Side-chain swaps in an antibody Fv against a stress-response A/B barrel protein

The target is a stress-response A/B barrel domain-containing protein from Sulfoacidibacillus.

Target sequence: MVEHVVLIKWKADVSEAEKQHLLESLKALRDQIEGIQELRVGHNFSARSLGYDAGLVVTFADVESLSSYGPHPLHQKVAVRLNQAADLLALDFHPL

Starting antibody Fv: VH: QVQLQQSGPGLVKPSGTLSLTCAVSGASSSVDHVWSWVRQSPGRGLEWIGGIYDNGVRFYSPSLKSRVTMSVDQPKNQFSLHLTSVTAADTAVYYCARQQVPSDYWGQGTLVTVSS VL: DIQLTQSPSSLSVSVGDRVTITCRASQAISQSLAWYQQKPGKAPKLLLYAADELESGVPSRFSGSGSGTDFTLTISSLQPEDFATYYCQHIYKYHFFGGGTKVEIK

The predicted pose of the binder on its target:
Amino acid sequence: MVEHVVLIKWKADVSEAEKQHLLESLKALRDQIEGIQELRVGHNFSARSLGYDAGLVVTFADVESLSSYGPHPLHQKVAVRLNQAADLLALDFHPL
Amino acid sequence: QVQLQQSGPGLVKPSGTLSLTCAVSGASSSVDHVWSWVRQSPGRGLEWIGGIYDNGVRFYSPSLKSRVTMSVDQPKNQFSLHLTSVTAADTAVYYCARQQVPSDYWGQGTLVTVSS
Amino acid sequence: DIQLTQSPSSLSVSVGDRVTITCRASQAISQSLAWYQQKPGKAPKLLLYAADELESGVPSRFSGSGSGTDFTLTISSLQPEDFATYYCQHIYKYHFFGGGTKVEIK
């Protein structure tokens, strides 16, 4: 089991509509890409976030599923726009 | 600018091993791409052979997986194809590629002939 | 394993014609499909990804549609440079190609 975590910090000129659109697009990937066991995306409400505004957590069965997710065309369709709109911090781990 | 340059012998004896190398040049900051080998013969069209993901995970075509290996030489920025026990049916133009949106890069193609 | 069946295998058309090429997957693949153009002696060129997304630099006369099992590539008004062989490809784990569709100018 692999956990893929992405923290999202919006750039200054990004509209609320675009932010909402991108988060909904990330949410929709759950049903579009094989190998996703769980996908959660949401707004940050913590003050201890170093300025990060939103988070994404994706659970995969294995490293092969994570590897297939990255270059997947439907993920890339969202990822290109997301990278233009935000600074991202990502990490991957096996649960202890 | 990413460029893919292929090398390797164009003639292989039957039952031998086909070996090709793809050299990658030009800096790329993108991630989440697949380094692929594809071949084409007149009777078969385009055939995907297999690919290597950024984390080293490999997928091989089920019809070829018993004869295919792929490898990466990270210091030389190269990836390679090895196909064993070749027959005349393996005669084709072989391409290496980085197949990923929004960028798609292909090598120049190498005709490999399997003949005595 | 997912199989992609393209139709037609070939067609003869005139400049200005609307061209439609289909690709059928043996099982649902959502929109995980790309379209390639290949001219003789050249490597394939990506036209569309994610079934309907146009690659940068590809003319707007090319369009794609479909989800699940049935996909279509359309050329709205064929140009002399568009005669080629067109391939669909599934883009997930195993990147299988369709059999190709040869578009010839009359």

All structures here are computed rather than measured, so read every effect on binding as a prediction. Binder residues are marked HC (heavy chain) or LC (light chain) and numbered sequentially along each chain. Unmarked residues belong to the target.

The starting design sits on a largely helical surface. HC Tyr53, HC Asn55, HC Val57 and HC Phe59 together cover Glu64, Ser67, Ser68 and Pro71. CDR-H1 meets Gly70 and Pro71, and CDR-H3 reaches Gln76 and Val80. The light chain lies across His72, Pro73 and Leu74, touches Glu34, and pairs LC Asp52 and LC Glu53 with Lys77. This is the first working design.

1. LC Gln31→Asn/LC Ile91→Phe is predicted to underperform the working design and is dropped. The original residues, in CDR-L1 and CDR-L3, rest against Leu74 and Pro73 respectively. A shorter amide might lose reach, or a bulky ring might crowd Pro73, but the variant has no reliable pose to test either idea.

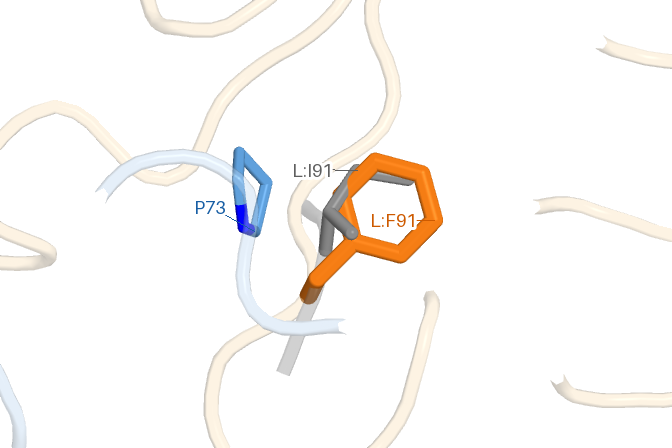
LC Ile91→Phe near target Pro73, with the variant laid onto the earlier pose, the old side chain gray, the new one orange and the target blue. Here and below, any dashes link polar atoms that lie close in one sampled model; only those that persist from model to model count as bonds in the text.

2. With LC Glu53→Ile, the modelled interaction is undermined, so glutamate stays. This CDR-L2 residue forms a salt bridge with Lys77, which isoleucine cannot do. The variant cannot be placed with confidence, leaving open whether the lost charge or the branched, oily replacement is responsible.

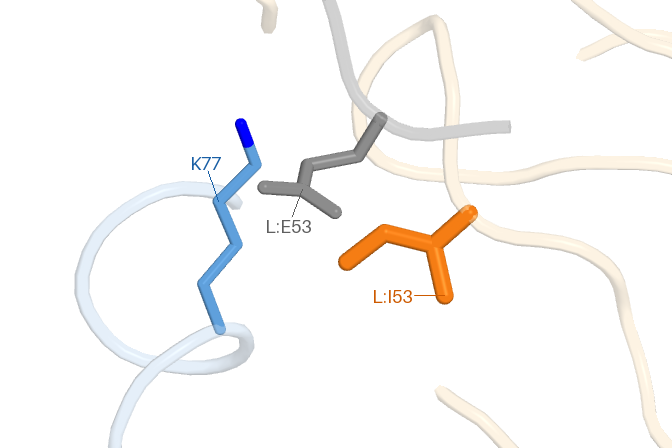
LC Glu53→Ile near target Lys77.

3. The LC Ser32→Asn/LC Glu53→Pro variant, modelled on the target, appears to bind more strongly and becomes the working design. In CDR-L1, serine only grazes His72 and Pro73, whereas the longer asparagine hydrogen-bonds to Glu34 and His72. The proline makes no consistent contact, and both CDR-L2 salt bridges to Lys77 disappear. The new hydrogen bonds may outweigh that loss, though neither swap is tested alone.

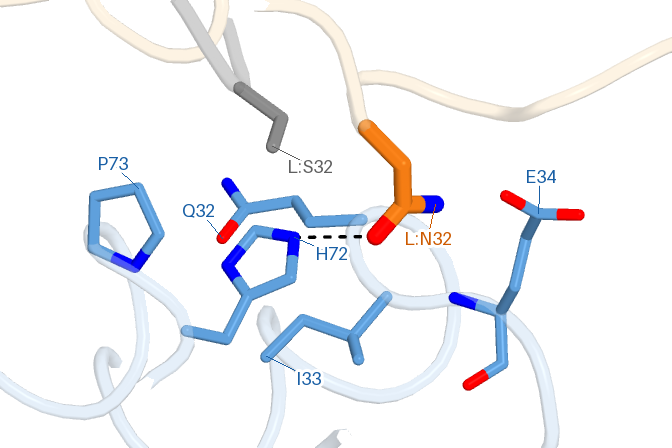
LC Ser32→Asn among target Glu34, His72 and Pro73.

4. The LC Ala28→Thr/LC Lys93→Thr form is expected to grip far less tightly and is discarded. The CDR-L1 alanine merely brushes Glu34, but the CDR-L3 lysine forms a salt bridge with Asp62 and hydrogen-bonds to Ser65 and, through backbone, Ser68. Threonine lacks that reach and charge, a plausible cause that remains unconfirmed without a dependable pose.

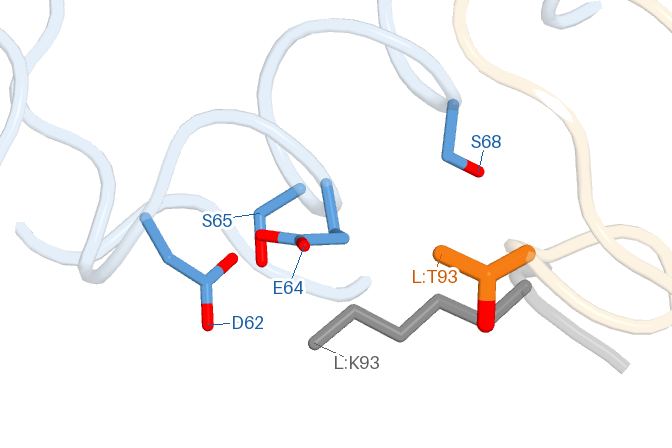
LC Lys93→Thr near target Asp62, Glu64, Ser65 and Ser68.

5. As for HC Asp54→Pro/HC Asn55→Ala, the binder ends up with better predicted binding, and both CDR-H2 swaps are kept. The aspartate has no lasting contact, while proline lies against Ser67 and Pro71 and gains a backbone hydrogen bond to Ser67. Alanine gives up the asparagine's hydrogen bond to that serine. Proline may steady the loop, but the whole pose also shifts, bringing LC Gln31 into a hydrogen bond with Lys77.

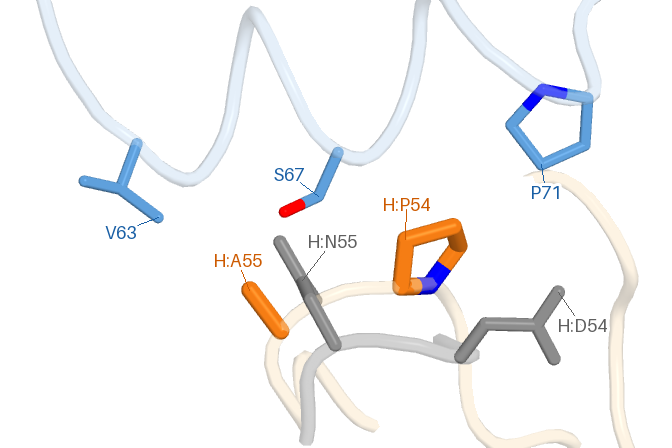
HC Asp54→Pro/HC Asn55→Ala beside target Val63, Ser67 and Pro71.

6. Following LC Ala50→Thr/LC Tyr92→His, computed binding is reduced, and neither swap is kept. The CDR-L2 alanine touches Pro73 and Lys77, with a backbone hydrogen bond to the latter, while threonine meets Leu74 instead. In CDR-L3, histidine touches Glu34 and hydrogen-bonds to Ser68 but loses the tyrosine's contacts with His72 and Pro73. The pose shifts, perhaps loosening the hold around Lys77.

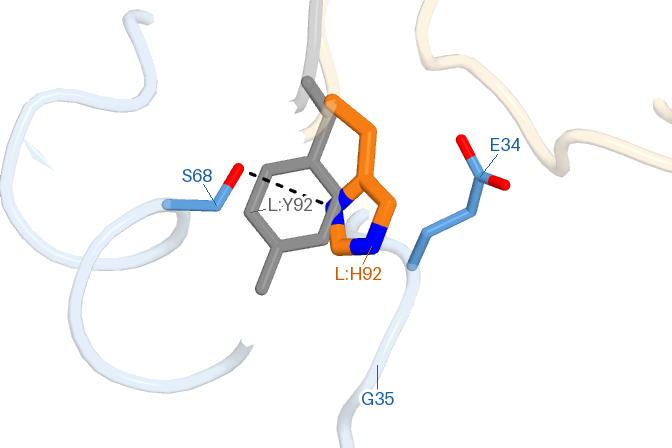
LC Tyr92→His near target Glu34, Gly35 and Ser68, with the old binder laid onto the new pose.

7. HC Asp32→Glu/LC Ile91→Ser is predicted to outperform the working design and replaces it. Either CDR-H1 acid rests on Gly70, and serine only skims Pro73 where isoleucine presses against it. These local contacts do not explain the gain. The loops may settle differently, since HC Tyr53 regains Ser67 and HC Phe59 regains Glu64, although LC Gln31 releases Leu74 and Lys77.

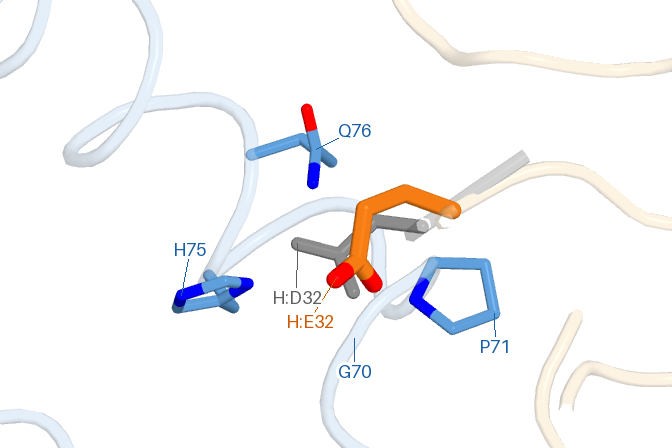
HC Asp32→Glu near target Gly70, Pro71, His75 and Gln76.

8. With HC Pro54→Glu/LC Pro53→Glu, the modelled interaction is essentially undisturbed, and both prolines stay. HC Glu54 keeps the backbone hydrogen bond to Ser67 but loses the ring's packing against Ser67 and Pro71. LC Glu53 adds a salt bridge to Lys77, which the proline by now also touches. Loss and gain may cancel.

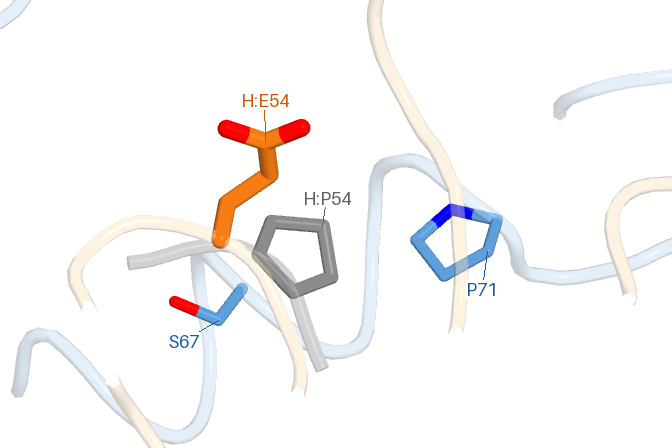
HC Pro54→Glu beside target Ser67 and Pro71.

9. Modelled in the complex, the HC Phe59→Val/LC Ser30→Gln variant appears a much weaker binder and is set aside. Valine loses the CDR-H2 ring's contact with Glu64, while the CDR-L1 glutamine turns a faint touch on Leu74 into a firm one. The light chain gains hydrogen bonds, but HC Pro54 loses its bond to Ser67 and HC Pro102 leaves Val80. The heavy-chain losses seem to matter more.

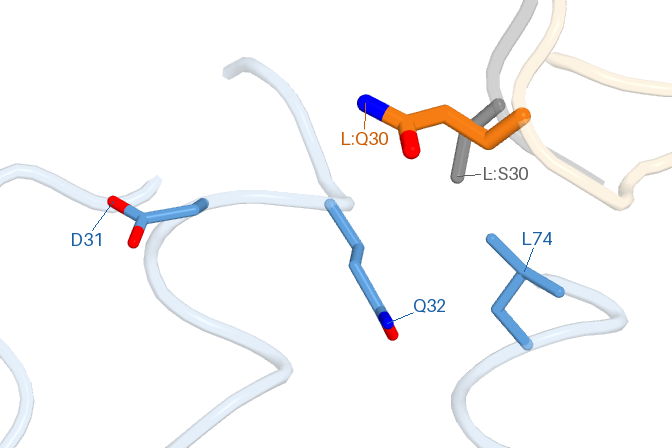
LC Ser30→Gln near target Asp31, Gln32 and Leu74.

10. The HC Tyr53→Glu/LC Asp52→Asn form is predicted to hold the target far less tightly and is dropped. The CDR-H2 tyrosine spans Ser67, Ser68 and Pro71, and the CDR-L2 aspartate has by now recovered its salt bridge with Lys77. Removing either the broad ring or the complementary charge could be costly, but no trustworthy pose emerges.

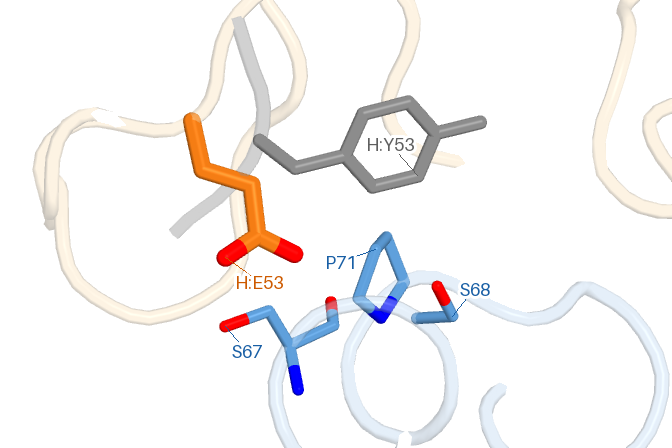
HC Tyr53→Glu near target Ser67, Ser68 and Pro71, with the variant laid onto the earlier pose.

11. As for HC Pro54→Thr/LC Ser91→Arg, predicted binding ends up far worse, and the working design stands. Threonine keeps none of the proline's contacts with Ser67 and Pro71, including the backbone hydrogen bond that glutamate preserves. Arginine meets Pro73 more fully than serine does, but has no salt-bridge partner on the target. Either change could contribute.

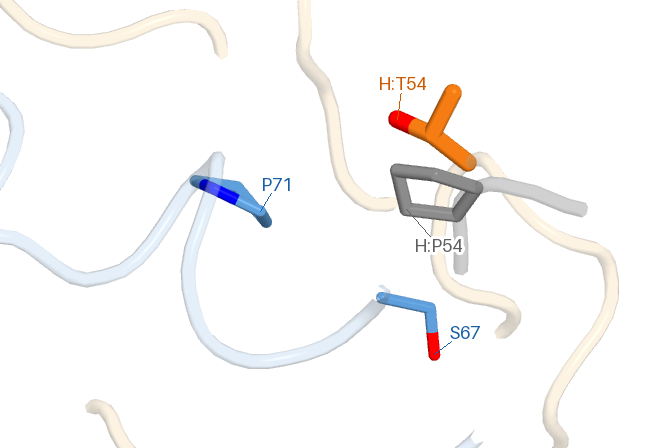
HC Pro54→Thr beside target Ser67 and Pro71.

12. Following LC Tyr92→Gly, computed binding is enhanced, and the swap is carried forward. Tyrosine contacts Glu34, Ser68 and His72 and hydrogen-bonds to the Glu34 backbone, whereas glycine scarcely reaches His72. Meanwhile LC Asn32 gains Leu74, and LC Ala50 gains a backbone hydrogen bond to Lys77. Removing the side chain may let neighbouring loops fit more closely.

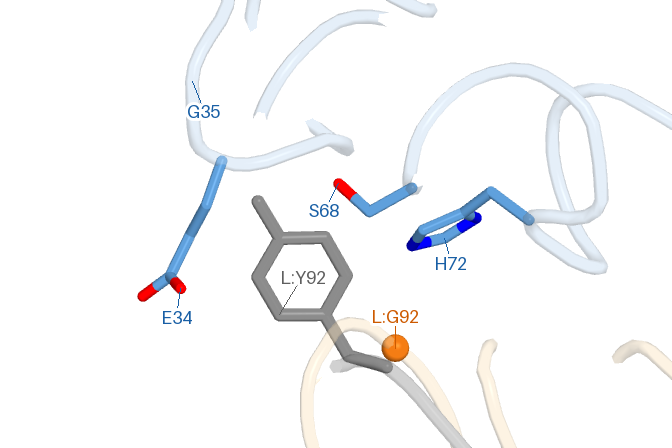
LC Tyr92→Gly near target Glu34, Gly35, Ser68 and His72.

13. HC Val101→Leu/LC Tyr94→Leu is expected to outperform the working design, and both swaps are adopted. In CDR-H3, leucine keeps the valine's contact with Gln76 and extends to Pro73, whose ring suits a nonpolar partner. Neither residue at LC 94 engages the target consistently, but neighbouring LC Lys93 gains a hydrogen bond to Ser65, so the CDR-L3 swap may help indirectly.

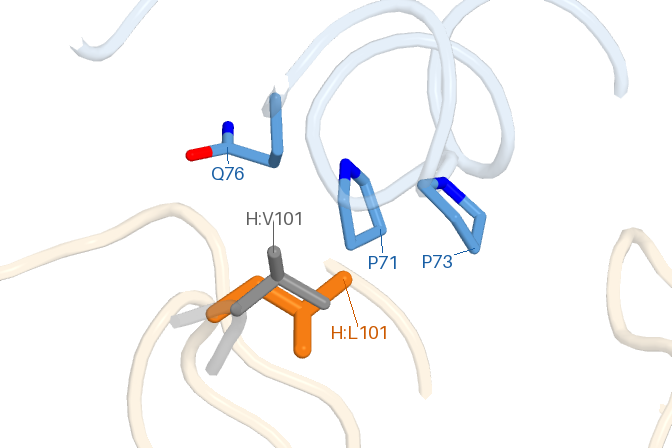
HC Val101→Leu near target Pro71, Pro73 and Gln76.

14. With HC Tyr53→Phe/LC Lys93→Leu, the modelled interaction is severely undermined, and both are discarded. Phenylalanine covers the same residues as tyrosine, although adjacent HC Pro54 loses its hydrogen bond to Ser67. Leucine still touches Ser68 but loses the lysine's packing and hydrogen bond at Ser65. The lost polar contacts are a likely cause, but neither swap can be singled out.

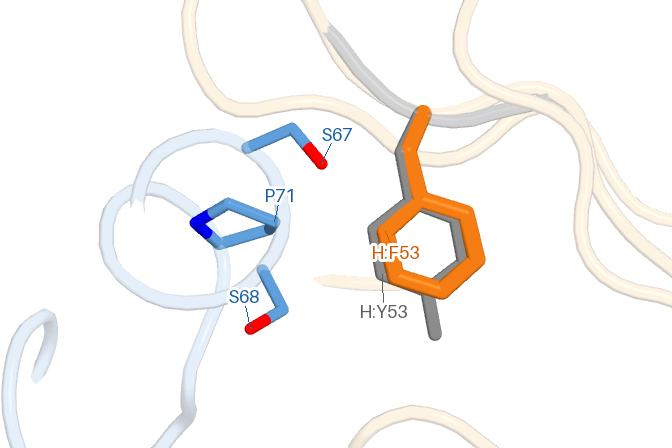
HC Tyr53→Phe beside target Ser67, Ser68 and Pro71.

15. The LC Asn32→Ser/LC Gly92→Thr variant appears a far weaker binder when modelled and is not kept. Serine loses the hydrogen bond to His72 and only brushes His72, Pro73 and Leu74, where asparagine fits closely. Threonine adds contact with His72, yet LC Tyr49 leaves Lys77 and LC Lys93 loses its bond to Ser65. Both the shorter reach and the added bulk may hurt.

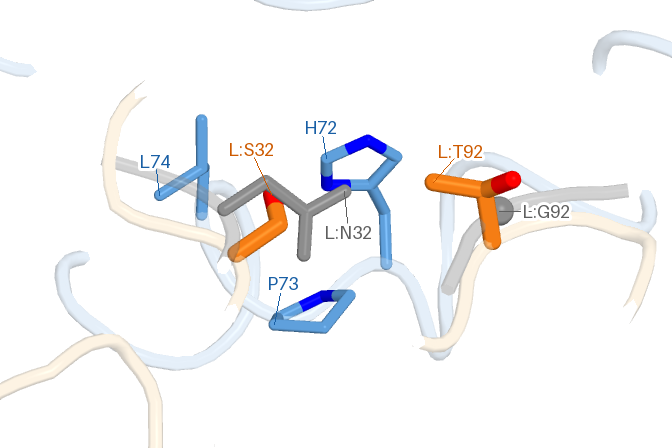
LC Asn32→Ser/LC Gly92→Thr near target His72, Pro73 and Leu74.

The best design is the one from trial 13, predicted to bind far better than the start, with a confidently modelled interface. Its HC carries Asp32→Glu/Asp54→Pro/Asn55→Ala/Val101→Leu, and its LC carries Ser32→Asn/Glu53→Pro/Ile91→Ser/Tyr92→Gly/Tyr94→Leu.

Final sequence: VH: QVQLQQSGPGLVKPSGTLSLTCAVSGASSSVEHVWSWVRQSPGRGLEWIGGIYPAGVRFYSPSLKSRVTMSVDQPKNQFSLHLTSVTAADTAVYYCARQQLPSDYWGQGTLVTVSS VL: DIQLTQSPSSLSVSVGDRVTITCRASQAISQNLAWYQQKPGKAPKLLLYAADPLESGVPSRFSGSGSGTDFTLTISSLQPEDFATYYCQHSGKLHFFGGGTKVEIK

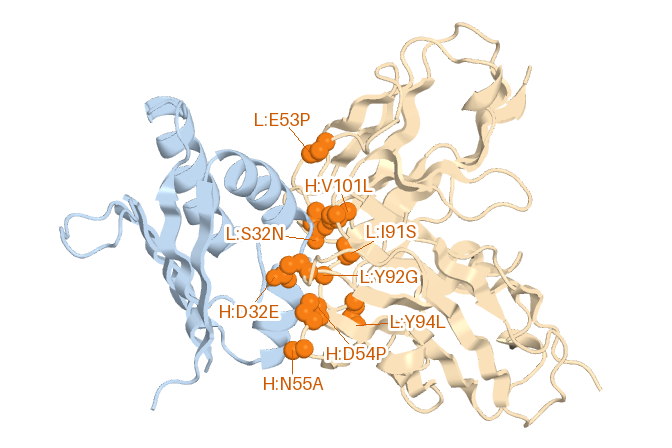
The whole final complex, with the target pale blue, the binder pale orange and side chains that differ from the start as orange spheres.

Against this target, the predictions favor a heavy chain that supplies rings and nonpolar surface. That means aromatics at HC 53 and HC 59 and proline at HC 54, covering Glu64 to Pro71 with a backbone hydrogen bond to Ser67. Leucine at HC 101 and proline at HC 102 extend the cover to Pro73, Gln76 and Val80.

On the light chain, they favor well-placed polar groups: asparagine at LC 32 for His72, lysine at LC 93 for Ser65, and aspartate at LC 52, with a small alanine at LC 50, for Lys77. A second acid at LC 53 appears optional, and serine at LC 91 and glycine at LC 92 seem to leave useful room. They disfavor isoleucine at LC 53, large residues at LC 91, loss of either CDR-H2 aromatic ring, and replacement of LC Lys93. Only LC Glu53→Ile and LC Tyr92→Gly are tested alone, so the other preferences are inferred from paired swaps and modelled contacts.